Target, the UPF0342 protein BY453_101172 from Halanaerobium: MSVQDTARRLQRKLKNSDEYQNYLELRKKVMAKEGSKKMLRDYQNLMMEMQTKRMSGEELSEEDKEKLQNLQNFIEINNNVKKYLEAEYSLSKMINDIQKIIFSDIEVGIPEQELQDDTVQDDTEESN

Starting binder, an 87-residue miniprotein: MKLEILIESVEYAVDYLEDENEDKEEVKKALKKLRKFVKKFPKNPNYEELISILKYLMEIAPSEESKRLIKFAIEAVEEEKEEAKKQ

A model of the two together, with the target as the first chain:
């Protein structure tokens, strides 16, 4: 069996996994209700705004924090949105774990430092 | 700032109730009235009337999840009502 054949088997197992199937089912449920869709959209937009602020070094305002807490309280009661977000997180974690396994200790290319010789400040003199 | 969060809280409850009660005319009529009231609320706040409408919706809501969402919205309105008194 080739490396590529093994990868195809992995892909089939991922598609048939409980995590993926549960995610697909809950995705359908949340998309079927306009109120749940809107709540999810508002949550995703707020998460995106907060990520943008973190990348720019801008602090979250007290209004931002109140808005997030309020939305999270409603999500906790809206089982449709809550369960979808839990399923999305579980699937994302599984995919991330698989990526870490596949790429663990795979070396591609030669680090620039290993290509350096005696003419560079980092190693300016050969000893012996 | 708090007024926007109060309105969003009420709207989340209204949206959820519309989803869960598409075939119940009494609930739909009450939600239509509530949406019109909420539109006017920022210019002429009447906290007691909003709470009264939400309590009526809670009584006719068919599910425990609907009742919990409405209850949380009532609590948000009551908190804002008390904050408004301090100012």
């Amino acid at each position: 069996m080739s490396v590529q054949d093994t990868a195809r088997r992995l892909q089939r197992k991922l598609k048939n996994s409980d995590e993926y199937q549960n995610y697909l089912e809950l995705r359908k449920k949340v998309m079927a209700k306009e109120g749940s869709k809107k709540m999810l959209r508002d949550y995703q937009n707020l998460m995106m705004e907060m990520q943008t602020k973190r990348m720019s070094g801008e602090e979250l305002s007290e209004e931002d924090k109140e808005k997030l807490q309020n939305l999270q309280n409603f999500i906790e009661i809206n089982n449709n949105v809550k369960k979808y977000l839990e399923a999305e997180y579980s699937l994302s974690k599984m995919i991330n774990d698989i990526q870490k396994i596949i790429f663990s200790d795979i070396e591609v290319g030669i680090p620039e430092q290993e290509l350096q010789d005696d003419t560079v400040q980092d190693d300016t003199e050969e000893s012996n | 700032m708090k007024l926007e969060i109060l309105i969003e809280s009420v709207e989340y409850a209204v949206d959820y109730l519309e989803d869960e009660n598409e075939d119940k005319e009494e609930v739909k009529k009450a939600l239509k009235k509530l949406r019109k009231f909420v539109k006017k609320f920022p210019k002429n706040p009447n906290y007691e009337e909003l709470i009264s409408i939400l309590k009526y919706l809670m009584e006719i809501a068919p599910s425990e999840e609907s009742k919990r969402l409405i209850k949380f919205a009532i609590e948000a309105v009551e908190e804002e009502k008390e904050e408004a008194k301090k100012q």

The site is mostly helical, spanning target residues Lys33 to Asp42 and Glu63 to Asn79, and the binder faces it with helices 1 and 4. Structures and binding changes alike are computed, with nothing measured in the lab. Each design is compared with the parent, the best design so far.

Design 1 is R68Q, in helix 4, where binder Arg68 rests against target Ile77. Bottom line: improved predicted binding. Gln68 keeps that contact, and a shorter, neutral side chain may suit the hydrophobic neighbor better. This becomes the parent.

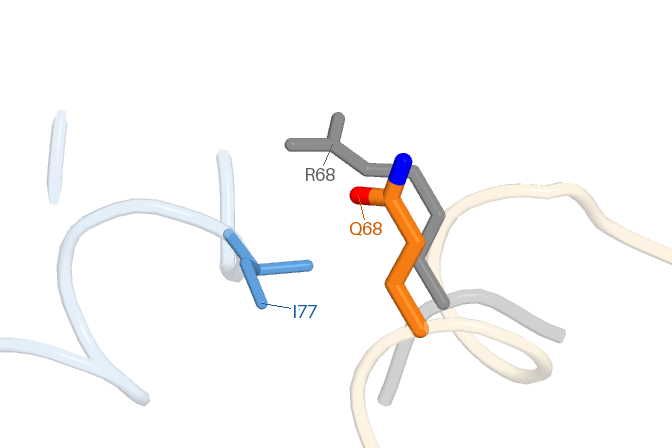
R68Q beside target Ile77, with the old side chain gray, the new one orange and target residues blue. These views use one predicted model apiece and draw its polar contacts as dashes; a bond that most other predictions lack is treated as absent in the text.

Design 2 is S9T, in helix 1. Binder Ser9 hydrogen-bonds to target Asn70 and touches Phe74. Engineered into the parent, the edit is predicted to loosen binding sharply. Thr9 keeps both contacts, but binder Glu4 and Glu8 lose their salt bridges to target Lys67. The extra methyl may nudge the helix out of place.

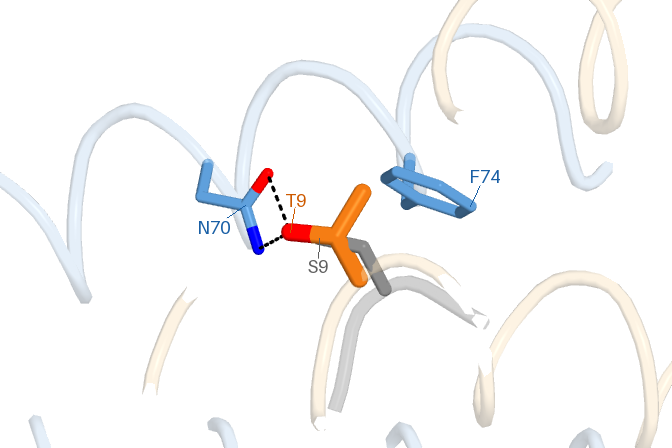
S9T with target Asn70 and Phe74.

Design 3 combines E8R and E11A in helix 1. Binder Glu8 pairs with target Lys67, while Glu11 grazes target Lys38. Relative to the parent, this is a far poorer binder in the prediction. No reliable pose emerges. Placing a positive charge opposite Lys67 is a plausible cause, though the edits are not separated.

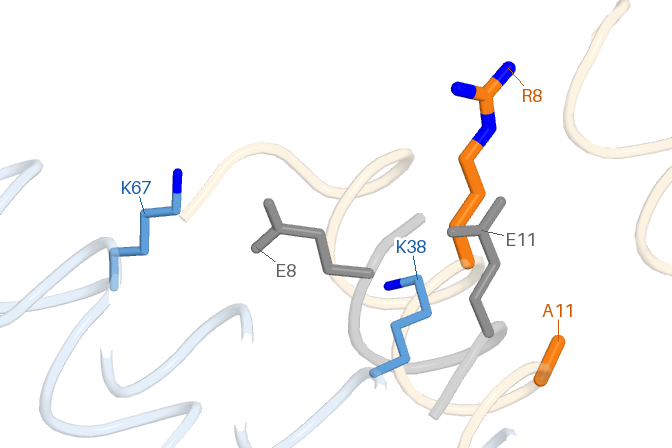
E8R and E11A laid onto the parent's pose, with target Lys38 and Lys67.

Design 4 combines E11N and L69E. Binder Glu11 brushes target Lys38, and Leu69, in helix 4, lies against target Phe74 and Ile77. Predicted affinity stands below the parent's. Asn11 makes no lasting contact, and Glu69 keeps Ile77 but loses Phe74. A carboxylate probably suits this hydrophobic patch poorly, although E11N may contribute.

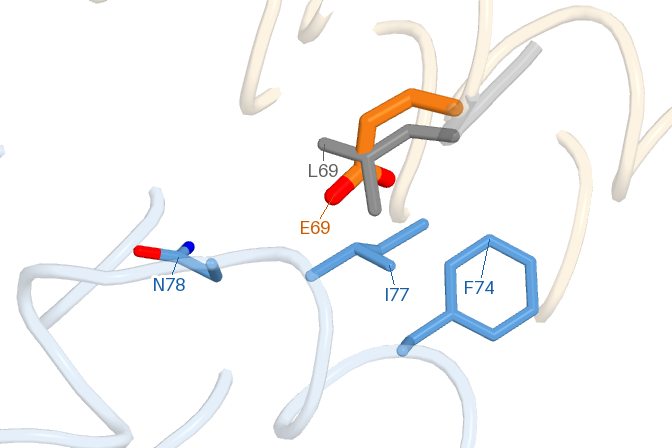
L69E with target Phe74, Ile77 and Asn78.

Design 5 pairs E8Q with S9D, replacing the binder's salt bridge to target Lys67 and the serine that meets Asn70 and Phe74. Predicted affinity for the target: reduced. Asp9 retains the serine's contacts, but Gln8 only skims target Asp42, and binder Glu4 also loses its bridge to Lys67. The lost charge pairing could explain this, with either edit responsible.

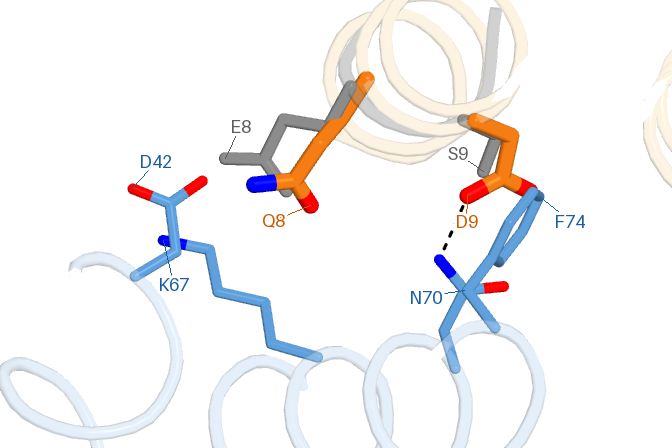
S9D and E8Q with target Asp42, Lys67, Asn70 and Phe74.

Design 6 is E22K, at a binder loop residue that just reaches target Lys33. Bottom line: much poorer predicted binding. The binder finds no dependable pose. Repulsion between the lysines is possible, but so faint an original contact does not readily explain so large an effect.

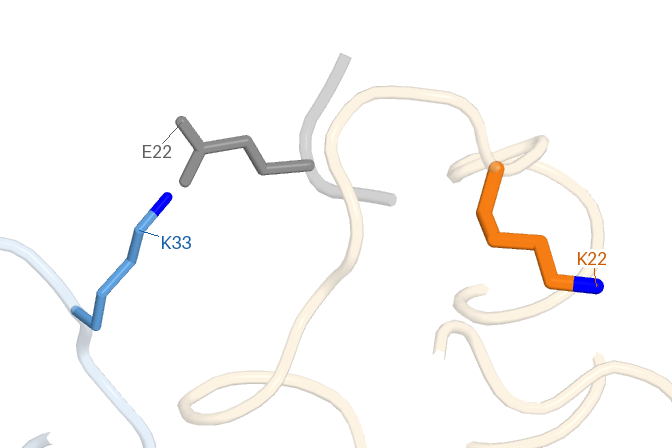
E22K laid onto the parent's pose, with target Lys33.

Design 7 combines E4W and E65Q. Binder Glu4, in helix 1, bridges to target Lys67, and Glu65, in helix 4, touches target Ile77. Together, the edits loosen modelled binding. Gln65 adds a hydrogen bond to the Ile77 backbone, while Trp4 leans on Lys67 with no charge to offer, and binder Glu8 loses its bridge too. The missing salt bridges may outweigh the new bond.

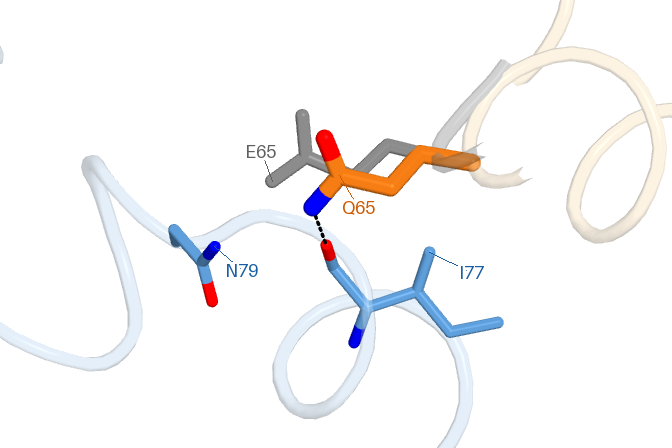
E65Q with target Ile77 and Asn79.

Design 8 is D19E, in helix 1. Binder Asp19 touches target Lys33 and hydrogen-bonds to the Gly35 backbone. Relative to the parent, the edit is expected to make a poorer binder. Glu19 keeps these contacts and adds a bond to the target's Glu34 backbone, so the contacts do not explain the drop. The longer side chain may cost more to hold still.

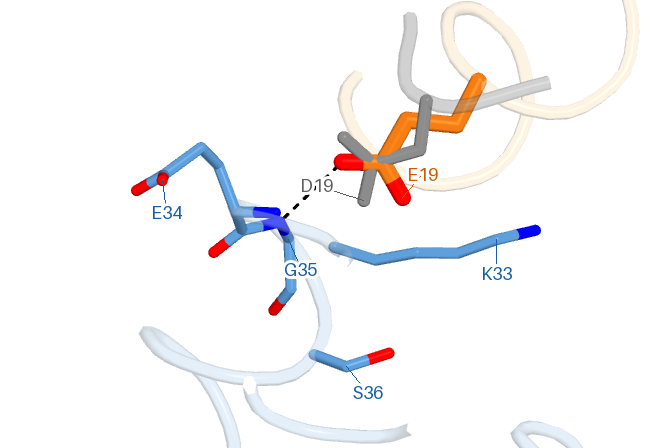
D19E with target Lys33, Glu34, Gly35 and Ser36.

Design 9 combines Y16Q and E79N. Binder Tyr16, in helix 1, rests on target Asn78, while binder Glu79, in helix 4, sits near the like charge of target Glu66. Computed affinity stands far below the parent's. Neither new residue holds a contact, and binder Gln68 slips off target Ile77. Losing the tyrosine ring may cost more than easing the repulsion gains, though neither edit is isolated here.

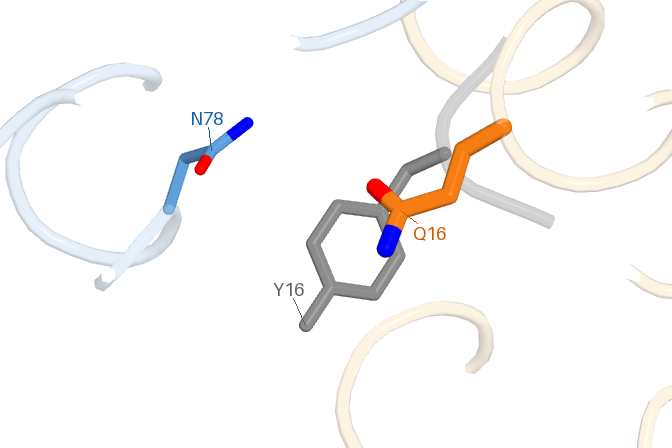
Y16Q with target Asn78.

Design 10 is F72L, in helix 4, where binder Phe72 lies against target Asn73, Phe74 and Ile77. Predicted affinity for the target: improved. Leu72 keeps the same partners, and binder Asp19 gains contact with target Glu34. A smaller hydrophobic side chain may let the helices settle together more comfortably. This is the new parent, carrying R68Q and F72L.

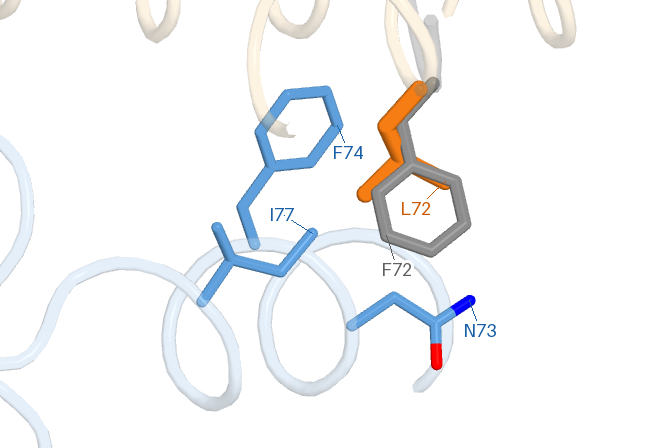
F72L with target Asn73, Phe74 and Ile77.

Design 11 is Y16S, changing only the binder tyrosine that rests on target Asn78. Bottom line: poorer predicted binding. Ser16 makes no stable contact, and small rearrangements at binder Asp19 and Glu65 do not compensate. Like the glutamine result, this suggests that the ring supplies packing that smaller polar residues cannot.

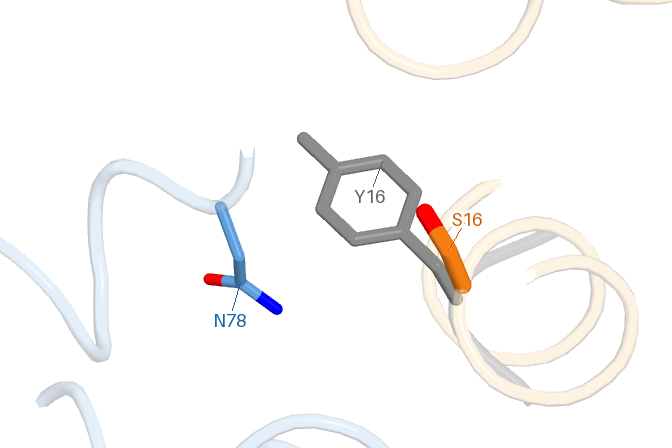
Y16S with target Asn78.

Design 12 combines V14A in helix 1 and A76R in helix 4. Neither binder Val14 nor Ala76 has a persistent target contact. Engineered into the parent, the pair tightens predicted binding. Ala14 stays out of contact, while Arg76 lightly reaches target Asn70, Asn73 and Phe74. Its long polar side chain may complement the asparagines, but V14A could also help indirectly. Both edits pass into the new parent.

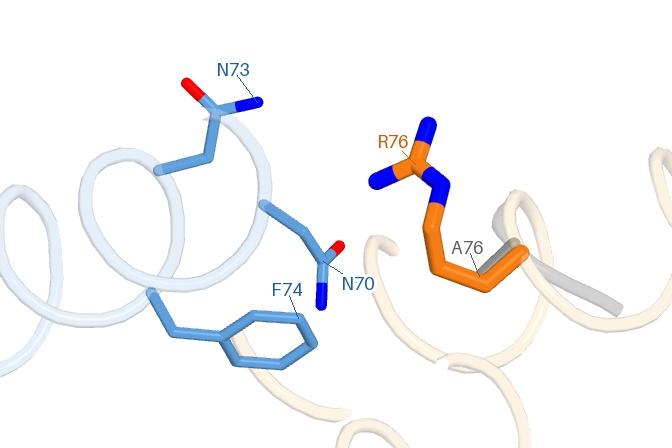
A76R with target Asn70, Asn73 and Phe74.

Design 13 is L69M, at the binder leucine covering target Phe74 and Ile77. Relative to the parent, it gives an about equivalent binder in the model. Met69 keeps both contacts and reaches target Asn78, while binder Glu65 loses its hydrogen bond and packing with target Asn79. Either hydrophobic side chain seems to fit, and the parent keeps leucine.

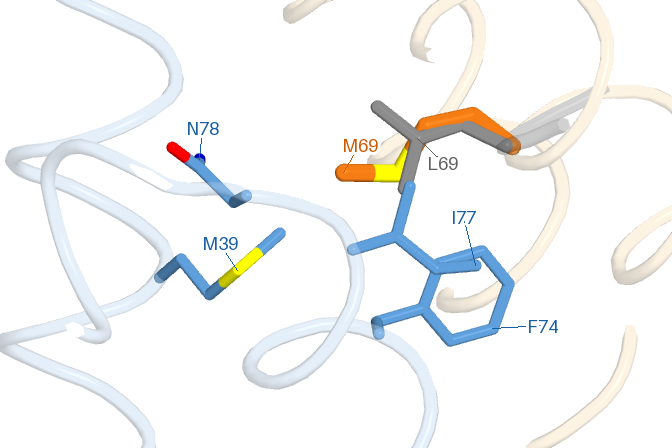
L69M with target Met39, Phe74, Ile77 and Asn78.

Design 14 is S9M, again at the binder serine that bonds to target Asn70 beside Phe74. Predicted affinity stands below the parent's. Met9 touches both but loses the hydrogen bond. Binder Ile5 shifts from target Glu66 and Lys67 to Glu63, and Glu4 loses its salt bridge. Every design altering Ser9 loses that bridge, suggesting that larger residues displace this end of helix 1.

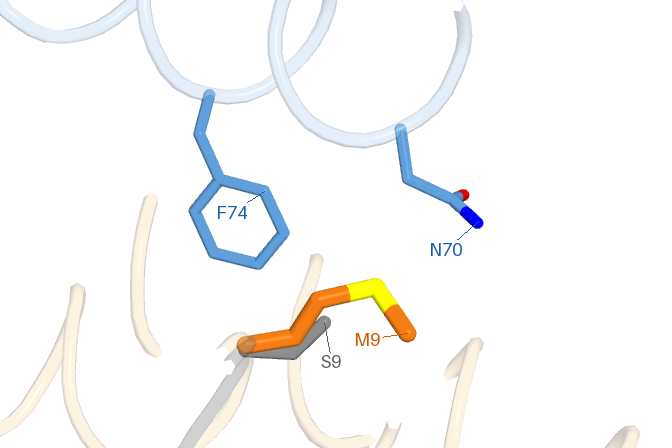
S9M with target Asn70 and Phe74.

Design 15 is R76F. Binder Arg76 lightly touches target Asn70, Asn73 and Phe74. Expected affinity for the target: reduced. Phe76 only grazes target Glu66 and Asn70, and binder Lys2 picks up Glu66. This largely polar edge probably suits a flexible, charged side chain better than a ring.

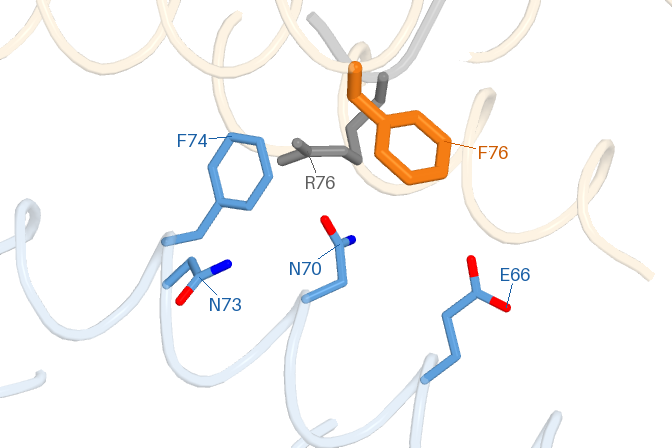
R76F with target Glu66, Asn70, Asn73 and Phe74.

Design 16 tries D19E on the current parent, where binder Asp19 touches target Lys33 and bonds to the Glu34 and Gly35 backbone. Bottom line: poorer predicted binding. Glu19 keeps these contacts and also presses against Glu34, while binder Glu65 loses its packing on target Asn79. The repeated result suggests that aspartate's shorter reach fits better.

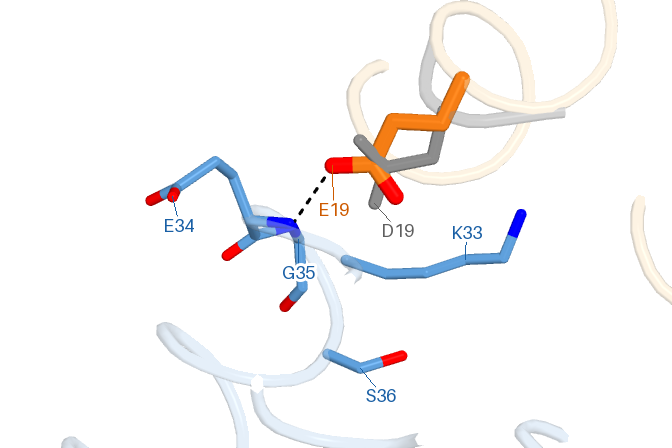
D19E with target Lys33, Glu34, Gly35 and Ser36.

The best overall is design 12, carrying V14A, R68Q, F72L and A76R. It has a confidently modelled interface and is predicted to bind far better than the start.

Final sequence: MKLEILIESVEYAADYLEDENEDKEEVKKALKKLRKFVKKFPKNPNYEELISILKYLMEIAPSEESKQLIKLAIERVEEEKEEAKKQ

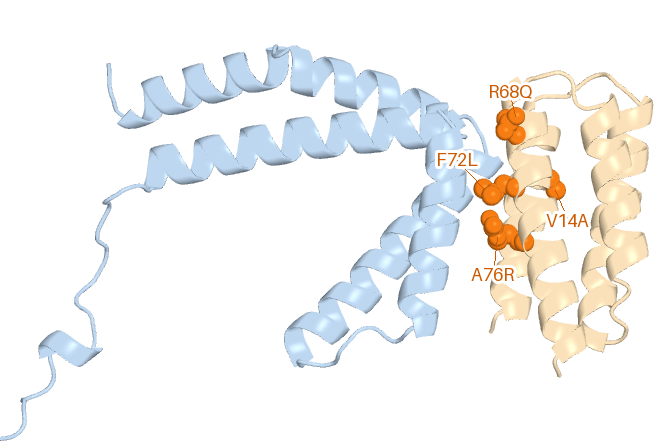
The final complex, with the target pale blue, the binder pale orange and side chains that differ from the start as orange spheres.

For this target, the predictions favor a binder whose helix 1 offers acids at positions 4 and 8 to target Lys67, a small serine at 9 to Asn70, a tyrosine at 16 to Asn78, and an aspartate at 19 to the Glu34 and Gly35 backbone. Binder Tyr12, never edited, packs against target Met39, Leu71 and Phe74 and hydrogen-bonds to Asp42. On helix 4, they favor covering target Phe74 and Ile77 with leucine or methionine at 69 and leucine at 72, flanked by glutamine at 68 and arginine at 76.

They disfavor enlarging binder positions 9 or 19, shrinking 16, and placing lysine at 22 or phenylalanine at 76. Less certainly, because these edits come in pairs, they argue against removing the acids facing target Lys67 or putting a charge at binder position 69.